Biochemist: This site on a FeoA family protein from Fusobacterium poses an awkward problem. Greasy, aromatic surface sits right beside lysines, an arginine and glutamates, so a binder must cover the first without leaving the second unanswered. The binder here is a nanobody, and both chains are numbered sequentially.
Target, FeoA family protein: MYPLYFCKKNKKLIIKEVKGSKNNIEKCVSRGFIPGTEISIQREEGENLVVFLNSSYFILSKELAFFIFVEEVKES
Starting nanobody: QVQLQESGGGLVQPGGSLRLSCAASGRTFSRRVMGWFRQAPGKGREFVASISPSGSITDYTDSVKGRFTISRDNAKNTMYLQMNNLKPEDTATYYCARELGLSPDDPDDDDGHWGQGTQVTVSS

In silico complex, binder last:
């Protein structure tokens, strides 16, 4: 598994782990960034990433993204 | 575009130390998350450590935590990996990596986000 920062955009990824403080984990969970969830990177906007998750687009700060670890998912 | 060049690898006894360097060309080093990955023969490339643009936030894979220290010098466009208490299982080719350029204002470079690698061998 890799930090989200090092993955190519438009790849289907699955969240494997969210690291960091209890507060950081709670912020991620409340926004739906939890292990087992599919995510893909659409683009970078300034200090943020635009991601696709739960059939919607979200803005994810790079500070939070630093602790999100993913793996690539091969589509069948 | 961006080029990454690792150095500082070598052969070392168990318990020894090495310091890896990654020199980056280009103007975006100081704005990017940087990291180290490694690949043992016959295995996939694995994450080792990452460091935020300012250097204030770092992360490590569990197997190296407490032994390895990532750092950066943005004035020199250089990232470092201090490797202490080396073990045979640390034997690998070590690659520096740059955060992928995902913005239209920062050109993507398929060749520029990985270095060529530097070999670290830990053997008695």
């Amino acid at each position: 598994m890799y930090p989200l920062y090092f993955c190519k955009k438009n790849k289907k990824l699955i969240i494997k782990e969210v690291k960091g403080s209890k507060n950081n984990i709670e912020k991620c969970v409340s926004r739906g960034f939890i292990p087992g969830t599919e995510i893909s990177i659409q683009r970078e906007e300034g200090e943020n990433l635009v991601v696709f998750l739960n059939s919607s687009y979200f803005i994810l700060s790079k500070e939070l993204a630093f602790f999100i670890f993913v793996e690539e998912v091969k589509e069948s | 575009q961006v080029q990454l060049q690792e150095s500082g690898g070598g052969l070392v006894q168990p318990g020894g130390s090495l310091r890896l360097s990654c020199a980056a060309s280009g103007r975006t080093f100081s704005r990017r998350v940087m990291g180290w990955f490694r690949q043992a023969p016959g295995k996939g490339r694995e994450f080792v450590a990452s460091i935020s643009p300012s250097g204030s936030i770092t992360d490590y894979t569990d197997s190296v935590k407490g032994r390895f220290t990532i750092s950066r010098d943005n004035a020199k466009n250089t990232m470092y990996l201090q490797m202490n208490n080396l073990k045979p299982e640390d034997t690998a080719t070590y690659y520096c990596a740059r955060e992928l350029g995902l913005s239209p204002d920062d050109p993507d470079d398929d060749d520029g986000h990985w270095g060529q690698g530097t070999q670290v061998t830990v053997s008695s």
What does the starting interface look like?

Structural biologist: Bear in mind that everything we discuss, structures and binding effects alike, is computed, not measured. In the predicted complex, the binder's CDR2 lies against target Phe66, Phe67 and Lys19. Its CDR3 runs along target Tyr5 to Lys9 and reaches Glu44, while binder Val33 and Phe37 meet target Phe6. That design is the first parent; a mutant replaces it only if it is predicted to bind better.

Biochemist: Take S50V in CDR2 together with A97Y in CDR3. Harmful or helpful?

Structural biologist: Harmful, apparently: binding is predicted to be far weaker, so the parent stays. In the parent, Ser50 rests on target Phe66 and Ala97 on target Phe6. The mutant has no trustworthy placement, so there are no new contacts to read. Tyrosine's bulk may crowd Phe6, but the two mutations aren't separated.

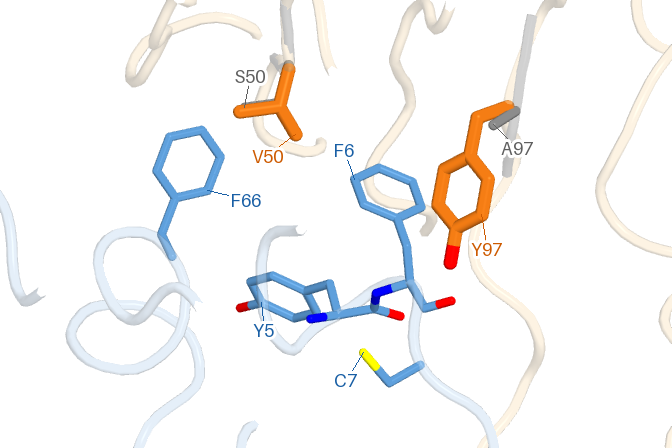
S50V and A97Y, new side chains in orange over the old in gray, laid onto the earlier design's pose near target Tyr5, Phe6, Cys7 and Phe66 in blue. These views use one predicted model apiece and draw its polar contacts as dashes; the description keeps to bonds found in a majority of the models.

Biochemist: True or false: the D59N, E99M mutant binds the target less tightly than the parent does.

Structural biologist: True; it is predicted to bind far less tightly, and the parent is kept. Asp59, in CDR2, forms a salt bridge with target Lys19. Glu99, in CDR3, touches target Tyr5 and pairs with Lys62, though it also sits near the like charge of Glu44. Both mutations remove a negative charge, which probably costs those pairings, but the mutant's pose is too uncertain to show it.

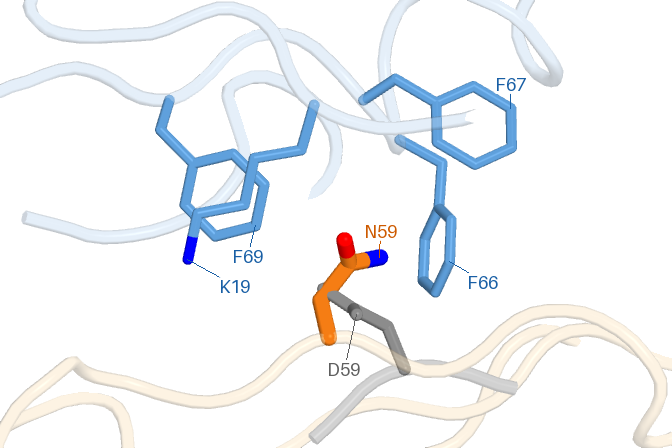
D59N beside target Lys19, Phe66, Phe67 and Phe69.

Biochemist: What is the net effect on binding when the parent is altered to give T58Y, R98M?

Structural biologist: No net effect is predicted, and the parent carries on. Thr58 in CDR2 only grazes target Phe66, and Arg98 in CDR3 only grazes target Phe6. Their replacements do the same. These side chains probably contribute little, which would explain why such large changes pass unnoticed.

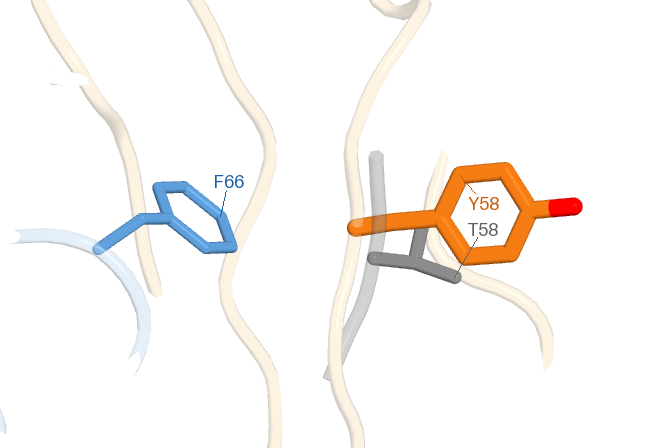
T58Y beside target Phe66.

Biochemist: Would you be able to tell me whether S50R with L102A damages the interface?

Structural biologist: Yes, binding likely suffers, and badly; the parent remains. Leu102, in CDR3, covers target Lys9, Ile41, Arg43 and Glu44, and alanine is too short to cover as much. S50R also puts a long, charged side chain where small Ser50 met Phe66. Either could be to blame, since the prediction finds no dependable pose.

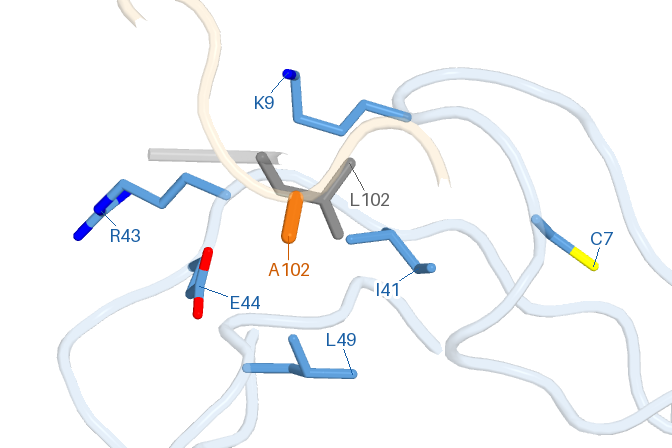
L102A among target Cys7, Lys9, Ile41, Arg43, Glu44 and Leu49.

Biochemist: Now T58I in CDR2 plus E99Y in CDR3. Is that harmful or helpful?

Structural biologist: Harmful, apparently, with a large predicted loss, so the parent is unchanged. Thr58 had little contact to lose. Glu99 had more: its touch on target Tyr5 and its salt bridge with Lys62, which an uncharged, bulkier tyrosine cannot replace. That makes position 99 the likelier culprit, though again the binder isn't placed reliably.

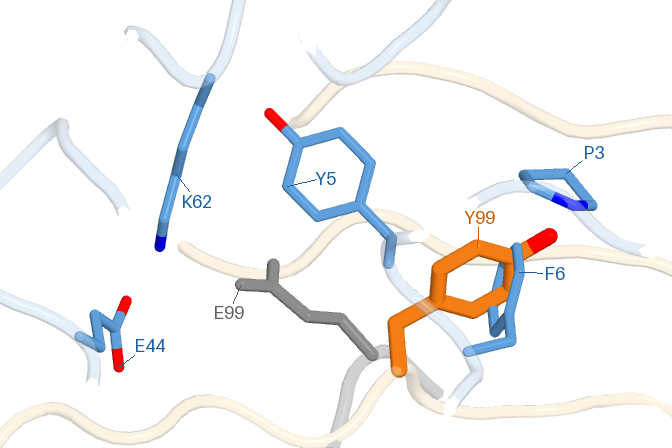
E99Y laid onto the earlier design's pose, near target Pro3, Tyr5, Phe6, Glu44 and Lys62.

Biochemist: True or false: the L100Y, L102Y mutant, with both changes in CDR3, binds less tightly than the parent.

Structural biologist: False; it is predicted to bind more tightly, and it becomes the new parent. Tyr100 keeps Leu100's contacts with target Phe6, Cys7 and Lys8, and its backbone now bonds with that of Tyr5. Tyr102 keeps the old leucine contacts, adds Leu49, and its side chain hydrogen-bonds to the backbone of Tyr5 and Cys7. Tyrosine probably suits this mixed surface because it is both aromatic and polar.

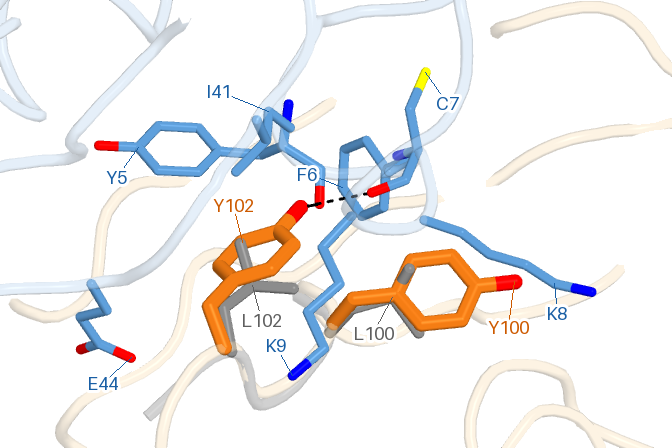
L100Y and L102Y among target Tyr5, Phe6, Cys7, Lys8, Lys9, Ile41 and Glu44.

Biochemist: What is the net effect of S50Y and I51D, neighbors in CDR2?

Structural biologist: A net loss in binding, predicted to be large; the tyrosine-bearing parent stays. Ser50 packs against target Phe66, and Ile51 just brushes it. The mutant puts a bulky ring at one position and a negative charge at the other, a poor match for a snug, greasy contact. No pose is convincing enough to say which matters more.

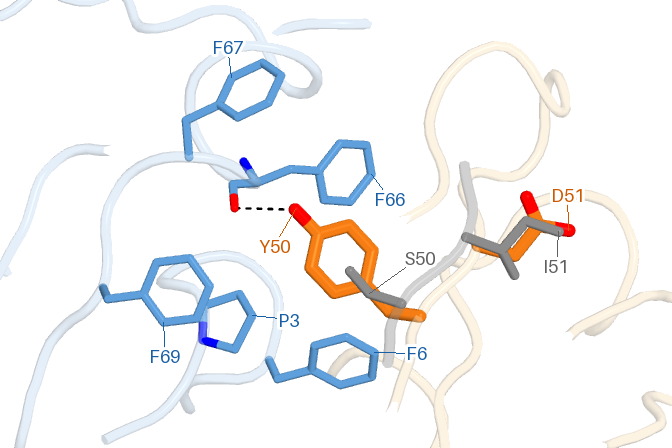
S50Y and I51D near target Pro3, Phe6, Phe66, Phe67 and Phe69.

Biochemist: Can you tell me whether G35I in CDR1 with R98F in CDR3 damages the interface?

Structural biologist: Yes, binding likely suffers, so the parent holds its place. Gly35 and Arg98 both lie close to target Phe6 without pressing on it. In the mutant the binder is predicted to sit differently: Ile35 touches target Arg31, and the backbone of Phe98 bonds to Lys27. The added bulk may no longer fit the original arrangement.

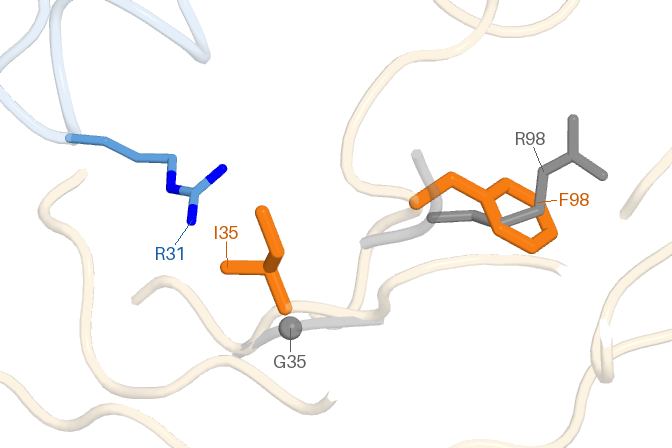
G35I and R98F beside target Arg31, with the old binder laid onto the new pose.

Biochemist: Y100Q and Y102R change both of the new tyrosines. Harmful or helpful?

Structural biologist: Neither, apparently; binding is predicted to be about equal, and the parent keeps its tyrosines. Gln100 retains only target Lys8, losing Phe6, Cys7 and the backbone bond to Tyr5. Arg102 gives up Lys9 and Arg43, but its side chain still bonds to the backbone of Tyr5 and Cys7. Those surviving bonds may offset the losses, though the contacts alone don't settle it.

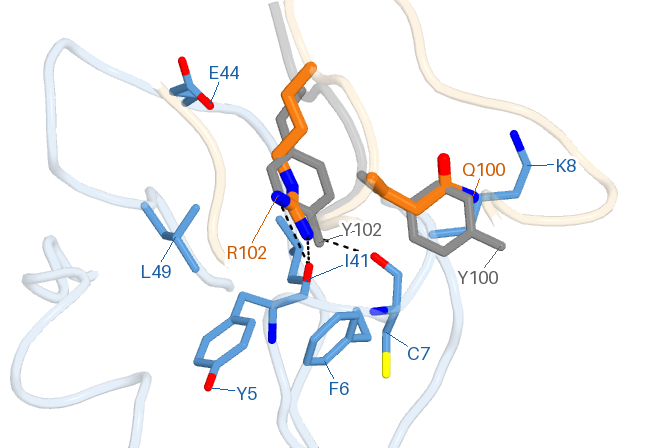
Y100Q and Y102R near target Tyr5, Phe6, Cys7, Lys8, Ile41, Glu44 and Leu49.

Biochemist: True or false: the E99I, Y100K mutant binds less tightly than the parent.

Structural biologist: True, and by a wide margin in the prediction; the parent survives. E99I gives up the salt bridge with target Lys62. Y100K swaps an aromatic ring for a positive charge beside target Lys8, where repulsion is plausible. The pose is unresolved, so the blame can't be divided.

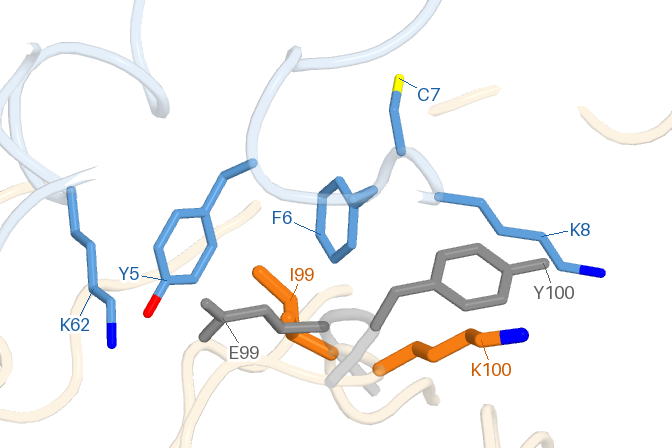
E99I and Y100K near target Tyr5, Phe6, Cys7, Lys8 and Lys62.

Biochemist: What is the net effect of I57L in CDR2 with E99S in CDR3?

Structural biologist: A net gain in binding, and a large one, is predicted; both mutations go forward in the new parent. Leu57 keeps target Phe66 and Phe67 and adds Glu63. Ser99 still touches Tyr5 but gives up the salt bridge with Lys62, along with the like charge near Glu44. Arg32 of the binder also loses its salt bridge with Glu44. Serine's small size may matter at 99, where bulkier uncharged residues came with predicted losses, but the pair can't be split.

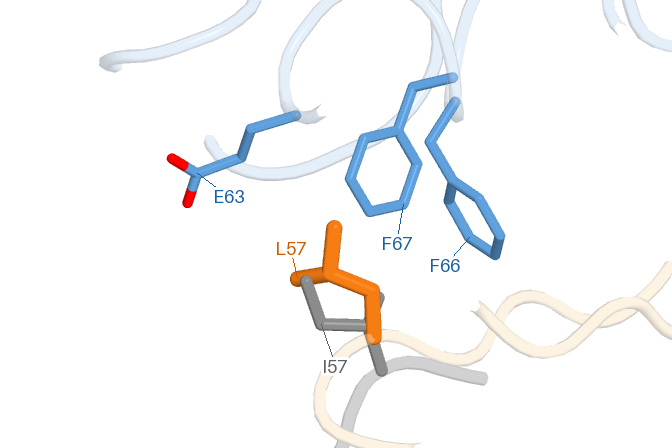
I57L beside target Glu63, Phe66 and Phe67.

Biochemist: Would S99L with Y100W, side by side in CDR3, damage the interface?

Structural biologist: Yes, binding likely suffers severely, and the parent is retained. Ser99 sits on target Tyr5, while Tyr100 covers Phe6, Cys7 and Lys8. Both replacements are larger, so crowding is a reasonable guess. With no settled pose, it stays a guess.

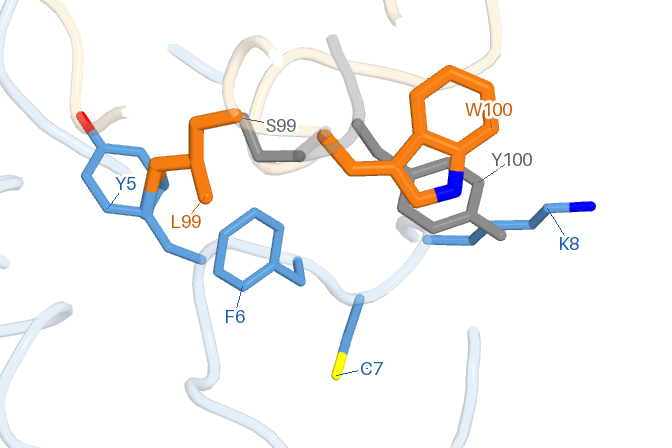
S99L and Y100W near target Tyr5, Phe6, Cys7 and Lys8.

Biochemist: L57R in CDR2 and Y102L in CDR3: harmful or helpful?

Structural biologist: Harmful, apparently; the mutant is predicted to bind less tightly, and the parent stands. Arg57 keeps its neighbors and even gains a salt bridge with target Glu63. Leu102, however, cannot make the side-chain hydrogen bonds to the backbone of Tyr5 and Cys7, and it loses contact with Arg43. The lost polar contacts are the likelier cost, though both mutations arrived together.

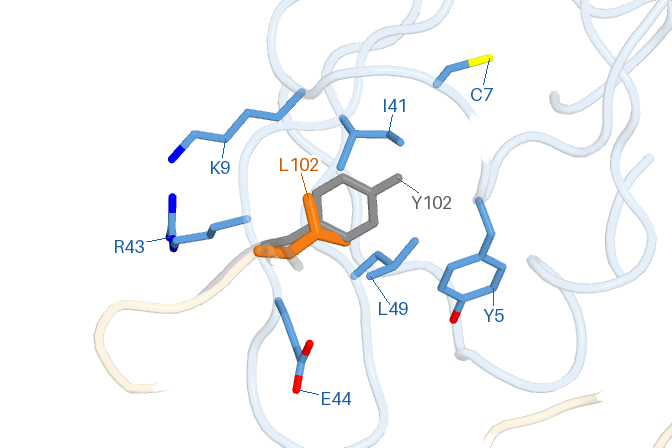
Y102L among target Tyr5, Cys7, Lys9, Ile41, Arg43, Glu44 and Leu49.

Biochemist: True or false: the G35A, Y102H mutant binds less tightly than the parent.

Structural biologist: True, it is predicted to bind less tightly, so neither mutation is kept. Ala35, in CDR1, gains contact with target Phe6. His102 still bonds to the backbone of Cys7 but no longer to that of Tyr5, and binder Phe37 loses Pro3 and Phe6. Histidine is perhaps too small to span what tyrosine does.

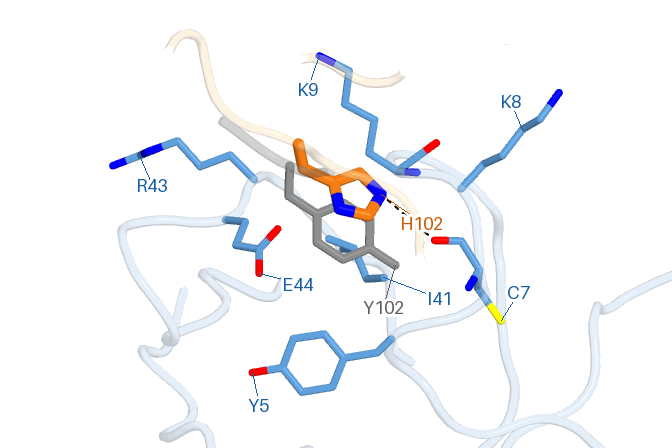
Y102H among target Tyr5, Cys7, Lys8, Lys9, Ile41, Arg43 and Glu44.

Biochemist: What is the net effect of Y100L and D110L, both in CDR3?

Structural biologist: A net loss in binding, predicted to be large; the parent continues. Leu100 keeps every listed contact of Tyr100. Asp110, which lay near target Lys8, becomes a leucine with no steady contact, and nearby Tyr102 loses its backbone bond with Glu44. Removing a negative charge near a lysine may hurt, but these changes look too modest to explain so large a drop.

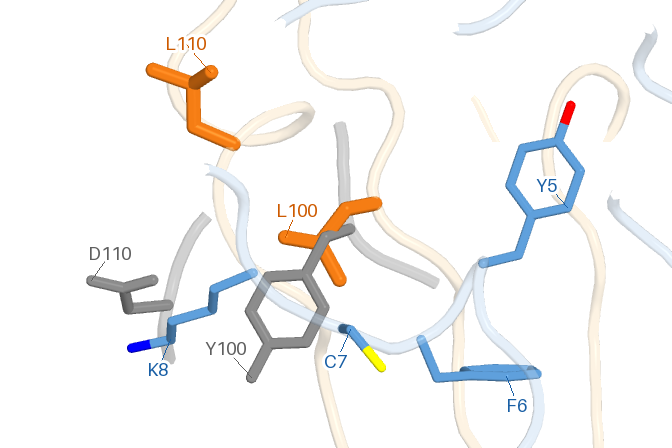
Y100L and D110L near target Tyr5, Phe6, Cys7 and Lys8.

Biochemist: Can you say whether V33N in CDR1 with S52I in CDR2 damages the interface?

Structural biologist: Yes, binding likely suffers, and the parent is unchanged. Asn33 keeps target Tyr5 and Phe66 but loses Phe6, whereas Ile52 still packs against Phe66 as Ser52 did. Leu57 also drops its contact with Glu63. A polar asparagine is probably a poorer partner than valine for these aromatic rings.

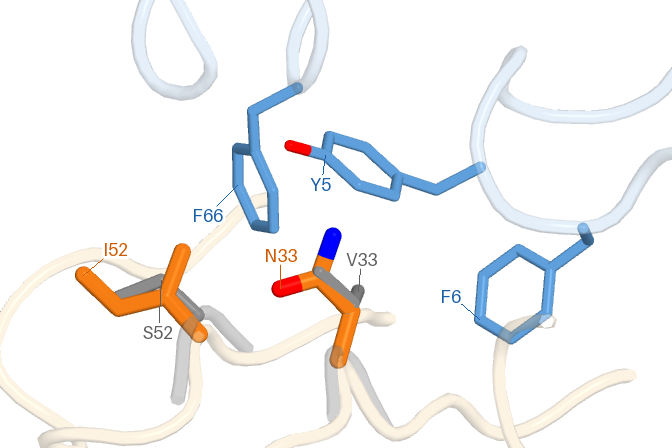
V33N and S52I near target Tyr5, Phe6 and Phe66.

Biochemist: And G35A in CDR1 with S99G in CDR3? Harmful or helpful?

Structural biologist: Helpful, apparently: tighter binding is predicted, and both mutations are adopted. Ala35 now packs against target Phe6, which Gly35 only skimmed. Gly99 has less contact with Tyr5 than Ser99 had, yet Tyr102 gains a side-chain hydrogen bond to the backbone of Leu4. Less bulk at 99 may let CDR3 settle closer, but the two effects aren't isolated.

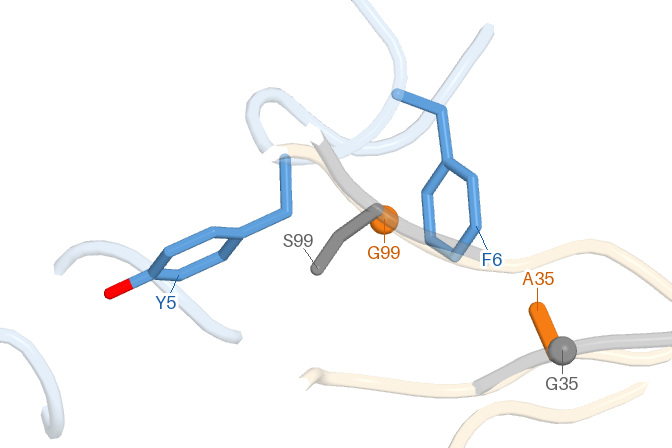
G35A and S99G near target Tyr5 and Phe6.

Biochemist: So where does that leave the best design?

Structural biologist: With the last mutant, which carries G35A, I57L, E99G, L100Y and L102Y relative to the start. It is predicted to bind far better than the starting nanobody.
Final nanobody: QVQLQESGGGLVQPGGSLRLSCAASGRTFSRRVMAWFRQAPGKGREFVASISPSGSLTDYTDSVKGRFTISRDNAKNTMYLQMNNLKPEDTATYYCARGYGYSPDDPDDDDGHWGQGTQVTVSS

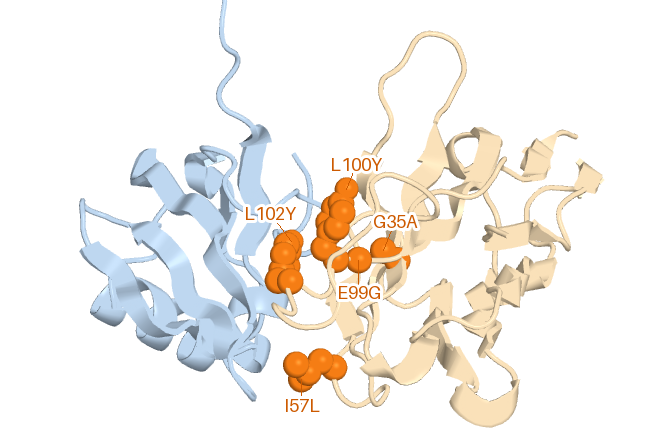
The whole final complex, target in pale blue and binder in pale orange, with the side chains that differ from the start as orange spheres.

Biochemist: What, then, does this target want from a binder?

Structural biologist: The predictions favor a tyrosine at 102 most clearly. It covers target Lys9, Ile41, Arg43 and Glu44 while its side chain bonds to the backbone of Leu4, Tyr5 and Cys7. Mutants with leucine or histidine there are predicted to bind less tightly, and the one with alanine far less tightly; arginine held level, alongside Y100Q. Tyr100 also looks worth keeping: glutamine was tolerated in that same pair, while lysine, tryptophan and leucine all appeared in poor ones.

Biochemist: And the greasy part?

Structural biologist: Small residues at 50 and 97, and greasy ones at 33 and 57, suit target Phe6, Phe66 and Phe67. Alanine at 35 is in the best design, though it didn't rescue Y102H. At 99, serine and glycine appear in the predicted gains, while methionine, tyrosine, isoleucine and leucine appear only in predicted losses.

Biochemist: What about charge?

Structural biologist: Match it. In the final model Asp59 pairs with target Lys19, Asp110 with Lys8, and Arg31 with Glu44. The predictions favor avoiding bulk at 50, 97 and 99, and being wary of removing the acids at 59 and 110. These mutations came in pairs, so single changes would be the fairer test, and whether any of these designs truly binds remains unknown.